How does a small protein grip a surface where aromatic rings, charged side chains and exposed backbone lie side by side? The rings need shelter from water, while any polar group that gets covered needs a new partner. That is the problem posed by this site on a HAD domain-containing protein from Burkholderiaceae. Nothing here comes from measurement; every structure and every outcome is predicted.

The target sequence: MSRIESLAGEVSGQYAALEPAGRRVSALAHPVAPTKRVTRPGGAPDGPEGRLPVLFLDYDNVLHPCDAFRTRYGIRPTDPRAGLFQFARVLEELLSPYPQLRIVLSTSWVEILGFTRARDRLPLPSLRDRVIGATYHSKHPAAHLWMQLSRGAQVRRCVARHGLQNWVAIDDRDDGFDGVEKHLVKCQPGIGLGDGAVQCRMTDRLADLCPACR

The starting minibinder, 63 residues long: MKYSFEYEVKKPYKIKLKINPDDSKTPIEFDVPLFKNLKDLTKEEIRKKAKKIAESILELLKK

Predicted starting complex, target first:
Amino acid sequence: MSRIESLAGEVSGQYAALEPAGRRVSALAHPVAPTKRVTRPGGAPDGPEGRLPVLFLDYDNVLHPCDAFRTRYGIRPTDPRAGLFQFARVLEELLSPYPQLRIVLSTSWVEILGFTRARDRLPLPSLRDRVIGATYHSKHPAAHLWMQLSRGAQVRRCVARHGLQNWVAIDDRDDGFDGVEKHLVKCQPGIGLGDGAVQCRMTDRLADLCPACR
Amino acid sequence: MKYSFEYEVKKPYKIKLKINPDDSKTPIEFDVPLFKNLKDLTKEEIRKKAKKIAESILELLKK
């Protein structure tokens, strides 16, 4: 399908630099001694690892107020005035009371870039160090269909596979969360964590999720 | 500056974008992998996304 549209506008400003690939600090990325659990957030069902509080973290319209896309010049925000990950410090502050809370990436950036590169795009070590995995994994059954799943299906497959009991998702999508809506902190597209109401809901949800971590 | 653009959805996750700036003889062509599945978007939403991408690229390339 082709469409022609004439637009006039001014083009100015600088793109915020993307973080270079950084150190990997996720235990899920490396251990040779631990077996196949490296790439999963949890272990046996109903064990202590299943009680680990987990945040499923999206990027676009959460950590910055727009979508992103790839070019031969790098990853760009669709709003050239936005900075990729401009709300990362907002998330850092929200999570700071809960040092035990871990992050599982629910962003399509993992399917596009791979886990290590997607994790390393987070600009703050305090966030990168919390990351233990992703909902996308290239070796999981039907990985080639992952992008076609609803967001809720992507998250809930990870929850079920790893027996997670204490989890919250933050995302601008709500498809597939029927029956588990209380686990979702919904962002408005174009705003993300810049929304004070979302920050308040996240604060409340984290307090409920991690009462022992206070 | 003024420009026109064309786009074609190549896959649920990719568009081909051609941008024609009024002050340039050479069109700018991109295969644009997206981080979002386009199957859930209306034609108008896809058009708006393609327009925003075109404008972001032009901002990057302005001298």

The binder's third strand makes backbone hydrogen bonds to the target's Arg70 and Arg72. Just beyond it, binder Phe35 nestles among target residues including Phe69, Ile75, Trp109 and Ile112, while the binder's helix covers target Phe69 and Tyr73. Each variant is compared with the parent sequence, meaning the best design so far, and every edit is to the binder.

Q: What does tyrosine in place of Glu55 do to predicted affinity for the target?

A: It raises it, and the edit is kept. On the helix, Glu55 only grazes target Leu7, and the tyrosine finds no lasting partner. The binder shifts, however, bringing its Phe5 against target Leu7 and its Ile28 against target Tyr15, although its Lys43 also nears the like charge of target Arg3. The gain may come from this repositioning.

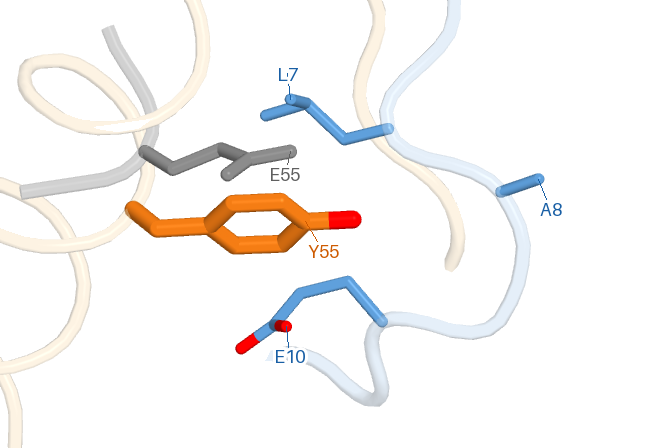
Tyrosine (orange) in place of Glu55 (gray), with target Leu7, Ala8 and Glu10 in blue. Here and below, any dashes link polar atoms that lie close in one sampled model; only those that persist from model to model count as bonds in the text.

Q: If a variant with lysine in place of Glu59 were built, would it be expected to outbind the parent sequence?

A: Probably not; it would fall short, so Glu59 stays. Either side chain rests on target Pro80 from the helix. With the charge reversed, though, the binder moves, its Tyr3 leaves target Tyr15, and its Glu29 loses a backbone hydrogen bond to target Arg72. Those indirect losses plausibly account for the decline.

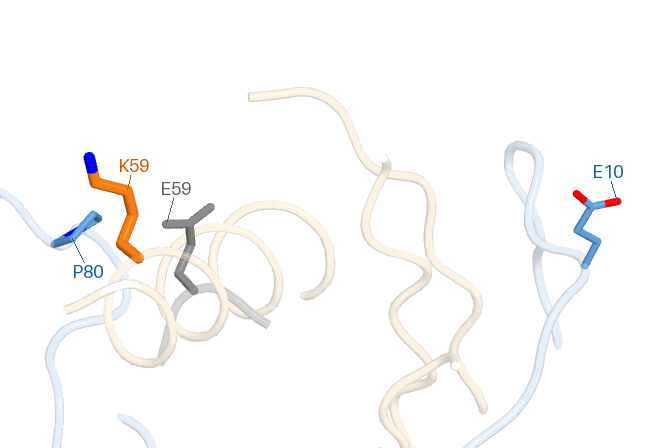
Lysine in place of Glu59, with target Glu10 and Pro80.

Q: True or false: isoleucine in place of Glu8, tyrosine in place of Asn37 and arginine in place of Lys63 together weaken predicted binding.

A: True, and all three are dropped. In the parent sequence, Glu8 on the first strand and Lys63 at the chain's end merely brush target Ser2 and Ala16, respectively, while the loop residue Asn37 hydrogen-bonds to the backbone of target Met147. The variant cannot be placed reliably on the target, and no single edit can be blamed.

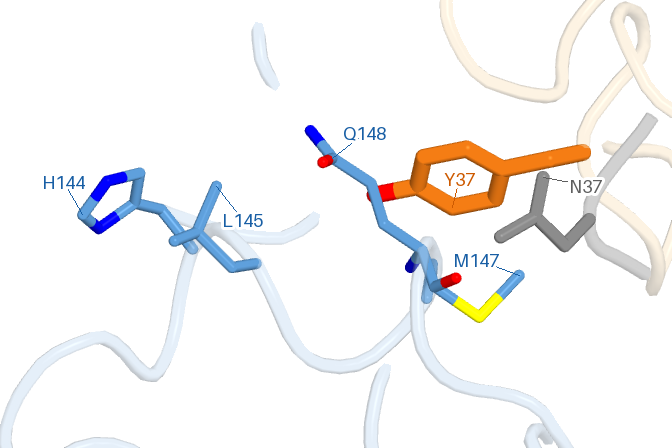
Tyrosine in place of Asn37, with target His144, Leu145, Met147 and Gln148.

Q: Where does the variant with arginine in place of Tyr13 land relative to the parent sequence?

A: Above it in predicted binding, so it becomes the parent sequence. The loop tyrosine leans on target Met147. Arginine keeps that contact, adds target Ile112 and forms a salt bridge with target Glu111. A hydrocarbon stem ending in a positive charge appears to suit this greasy patch with an acidic rim, even though binder Ile28 and Leu61 let go of target Tyr15.

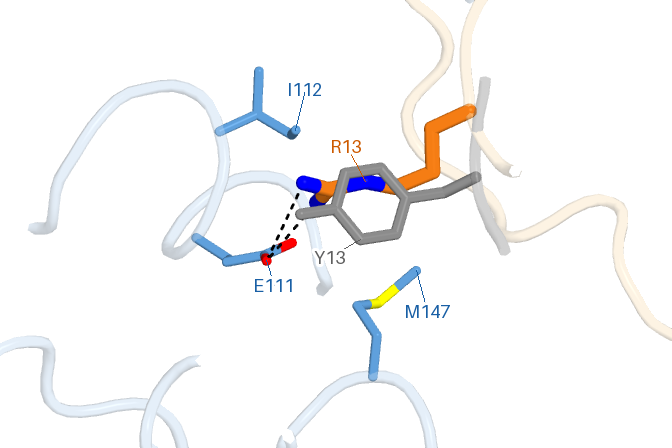
Arginine in place of Tyr13, with target Glu111, Ile112 and Met147.

Q: Is binding lost with histidine in place of Ser4, arginine in place of Glu8 and glutamine in place of Glu29?

A: Yes, predicted binding declines, and these strand edits are discarded. Position 4 still skims target Leu7, and position 29 keeps its backbone hydrogen bond to target Arg72. Arg8, however, gives up the hydrogen bond and packing that Glu8 has with target Ser2. As the binder shifts, its Tyr7 and Arg47 leave target Leu7 and its Tyr55 leaves target Val11. The hold on the target's amino-terminal stretch seems to loosen, but which edit causes this is unresolved.

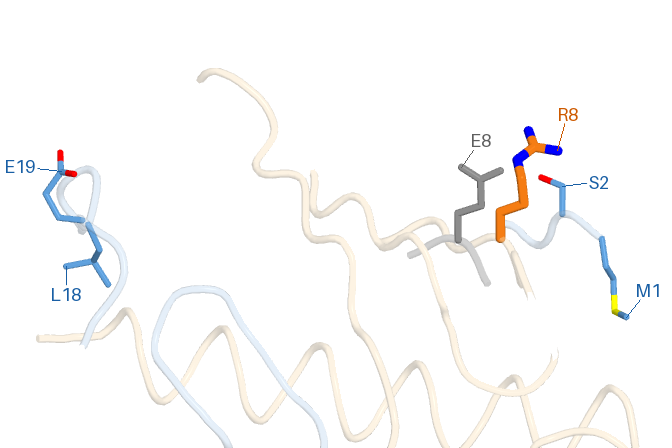
Arginine in place of Glu8, with target Met1, Ser2, Leu18 and Glu19.

Q: How does tyrosine in place of Val9 alter the interaction with the target?

A: The modelled interaction is greatly diminished, so valine stays. Neither residue has a stable target contact from this first-strand position. Perhaps the bulkier ring acts indirectly, since the binder resettles, its Tyr7 and Arg47 part from target Leu7, and its Glu8 loses the hydrogen bond to target Ser2.

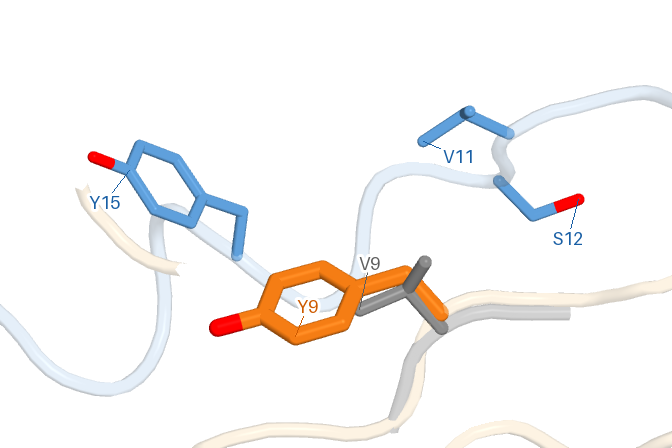
Tyrosine in place of Val9, with the old binder laid onto the new pose and target Val11, Ser12 and Tyr15 shown.

Q: What does glutamate in place of Ser56 do to predicted affinity?

A: It lowers it sharply, and the edit is rejected. This helix serine fits against target Phe69, Thr78 and Pro80 and hydrogen-bonds to the backbone of target Pro77. With glutamate, no trustworthy arrangement of the complex emerges. A longer, charged side chain is probably hard to fit, and costly to strip of water, in so snug a spot.

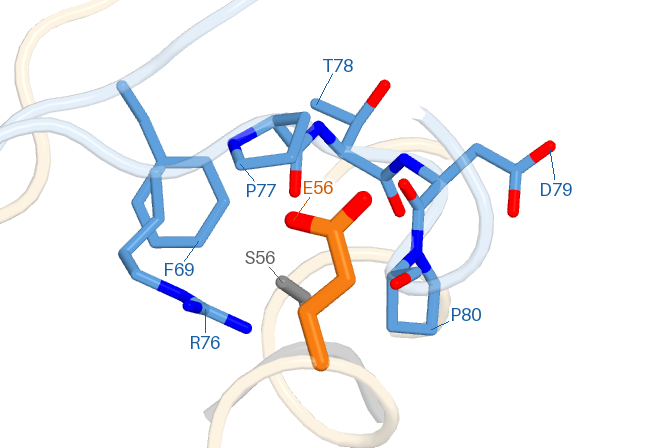
Glutamate in place of Ser56, laid onto the earlier pose, with target Phe69, Pro77, Thr78 and Pro80.

Q: Would a variant with arginine in place of Lys52 be expected to beat the parent sequence at binding?

A: Probably not; they would be about even, and lysine stays. From the helix, lysine just reaches target Thr78, and arginine adds only a glancing touch on target Asp79, while binder Asn37 stops packing against target Met147. Exchanging positive side chains at this margin seems to matter little.

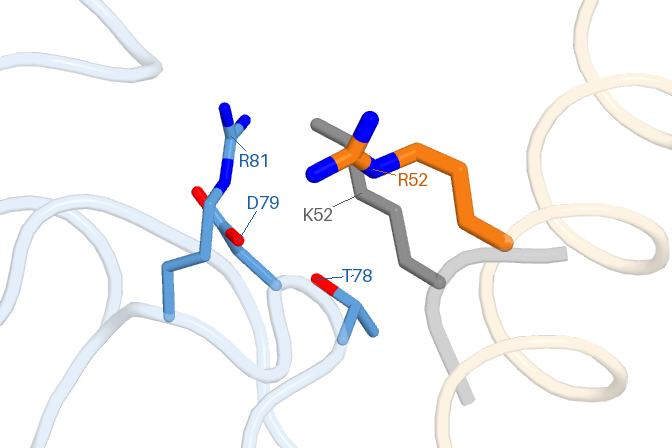
Arginine in place of Lys52, with target Thr78, Asp79 and Arg81.

Q: True or false: arginine in place of Tyr7 makes a weaker binder.

A: True, it is predicted to be far weaker, so tyrosine is retained. Tyr7, on the first strand, lies against target Leu7, whereas the variant has no dependable placement from which to read contacts. A flexible, charged chain may be a poor substitute for the ring, either against that leucine or within the binder's own fold.

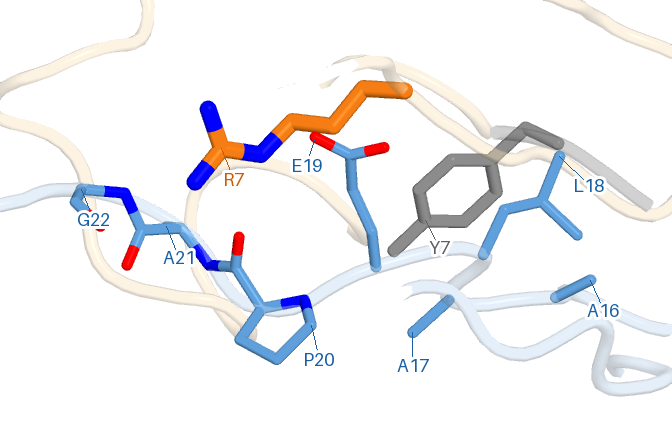
Arginine in place of Tyr7, laid onto the earlier pose, with target Ala16 through Gly22.

Q: Where does threonine in place of Pro33 put predicted binding relative to the parent sequence?

A: Above it, and the edit is carried forward. Both residues make the backbone-to-backbone hydrogen bond from the third strand to target Arg70, though threonine gives up proline's packing there. In the adjusted pose, binder Phe30 and Val32 meet target Thr71 and binder Ile57 meets target Tyr73, while binder Tyr7, Glu8 and Phe30 lose contacts with target Leu7, Ser2 and Arg72, respectively. Threonine favors strands and has the backbone NH that proline lacks, which may help this strand settle.

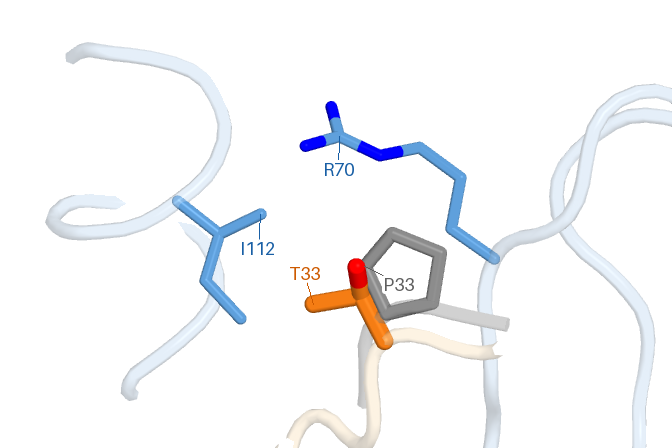
Threonine in place of Pro33, with target Arg70 and Ile112.

Q: Is binding lost with isoleucine in place of Leu60?

A: No, it is predicted to be preserved, and the parent sequence stands. The helix leucine touches target Tyr73 and Arg76, the isoleucine only Arg76. Binder Ile57 also leaves target Tyr73, while binder Phe30 regains target Arg72, and these exchanges apparently balance.

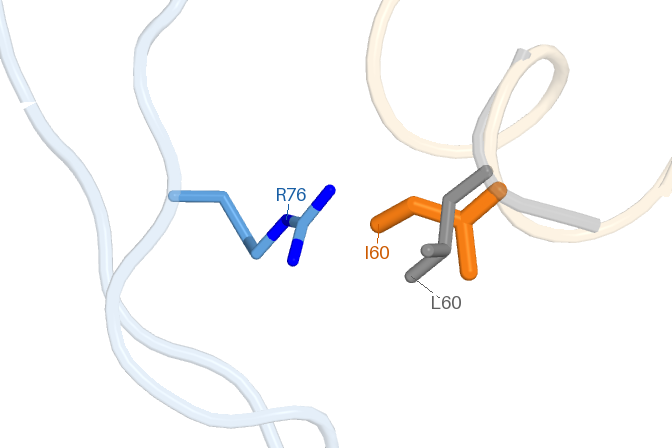
Isoleucine in place of Leu60, with the old binder laid onto the new pose and target Arg76 shown.

Q: How does serine in place of Asn37 change the interaction?

A: The computed interaction is enhanced, and serine joins the parent sequence. Asparagine rests on target Met147, while the shorter serine holds no persistent contact. The binder shifts, so that its Phe30 meets target Arg72 and its Ser56 meets target Pro80, as its Ile57 leaves target Tyr73. A smaller loop residue may permit better seating elsewhere, though the local contacts do not explain the gain.

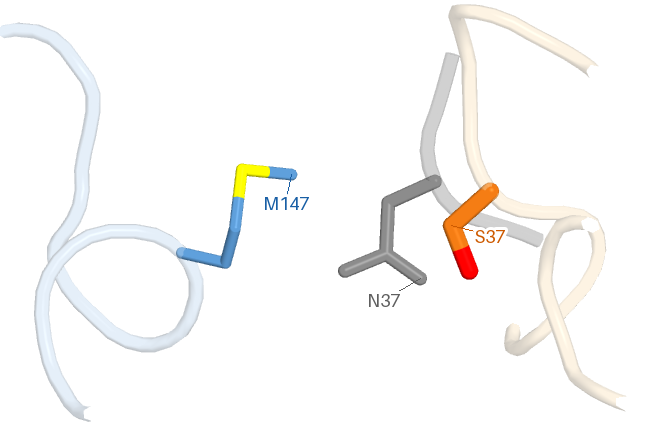
Serine in place of Asn37, with target Met147.

Q: What does alanine in place of Ser56 do to predicted affinity?

A: It leaves it about unchanged, and serine stays. In a shifted pose, alanine keeps target Phe69 but loses target Pro80 and the hydrogen bond to target Pro77. That bond therefore looks dispensable, which suggests that glutamate's trouble here lies in its size or charge.

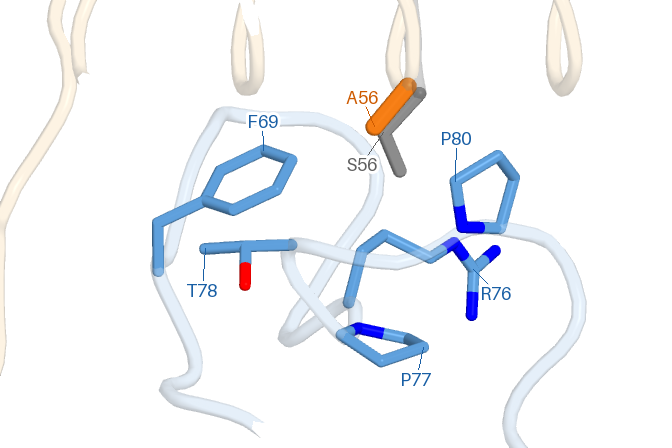
Alanine in place of Ser56, with target Phe69, Pro77, Thr78 and Pro80.

Q: If built, would a variant with valine in place of Leu60 outbind the parent sequence?

A: Probably not; the prediction has them level, so the edit is not adopted. Valine still reaches both target Tyr73 and Arg76, so leucine's extra carbon seems to contribute little.

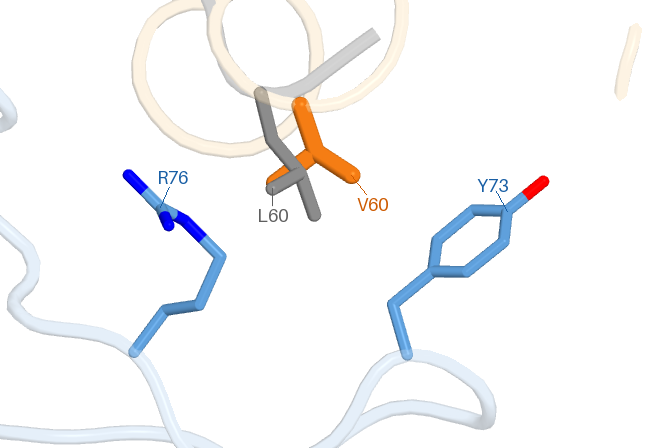
Valine in place of Leu60, with target Tyr73 and Arg76.

Q: True or false: histidine in place of Lys49, valine in place of Ile53 and glutamate in place of Leu60 together make a weaker binder.

A: False, it is predicted to be stronger, and all three helix edits are kept. His49 packs against target Asp67 where lysine makes a salt bridge, Val53 keeps isoleucine's contact with target Phe69, and Glu60 leaves target Tyr73 but adds a salt bridge to its packing with target Arg76. The binder also moves: its Ser56 trades target Pro80 for Thr78, its Lys36 loses a salt bridge to target Asp172, and its Leu61 leaves target Tyr73. The new charge pair is an attractive explanation, but no variant isolates it.

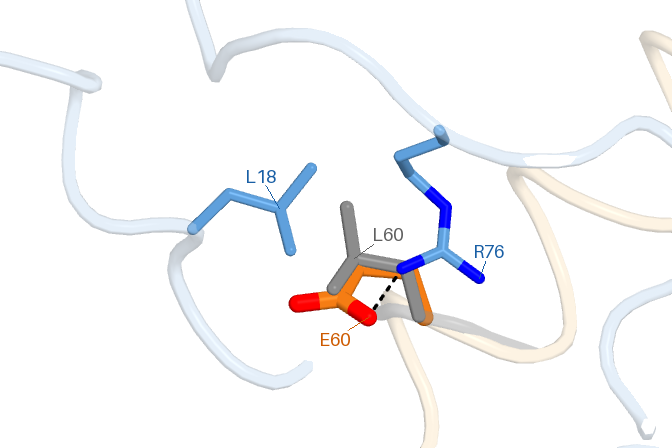
Glutamate in place of Leu60, with the old binder laid onto the new pose and target Leu18 and Arg76 shown.

This variant is the best overall, with a confidently modelled interface and far better predicted binding than the start: MKYSFEYEVKKPRKIKLKINPDDSKTPIEFDVTLFKSLKDLTKEEIRKHAKKVAYSILEELKK

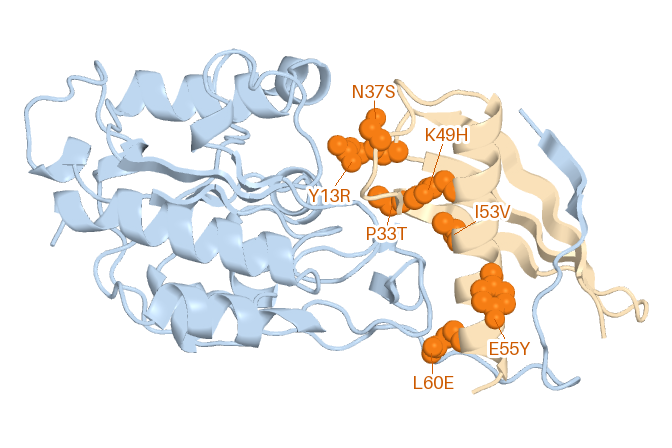
The final complex, with the target pale blue, the binder pale orange and side chains that differ from the start as orange spheres.

What, then, does this target want? The predictions favor a binder that hydrogen-bonds through its backbone to target Ala68, Arg70 and Arg72, with threonine preferred to proline at position 33. Binder Phe30 and Phe35 supply aromatic packing, though neither is tested by an edit, and nonpolar residues at 32, 53 and 57 cover target Phe69. Around this core, the predictions favor arginine at 13 facing target Glu111, tyrosine at 55, serine at 37 and a small residue at 56. Glutamate at 60, facing target Arg76, is favored in company with histidine at 49 and valine at 53. They disfavor lysine at 59 and, much more strongly, glutamate at 56, arginine at 7 and tyrosine at 9.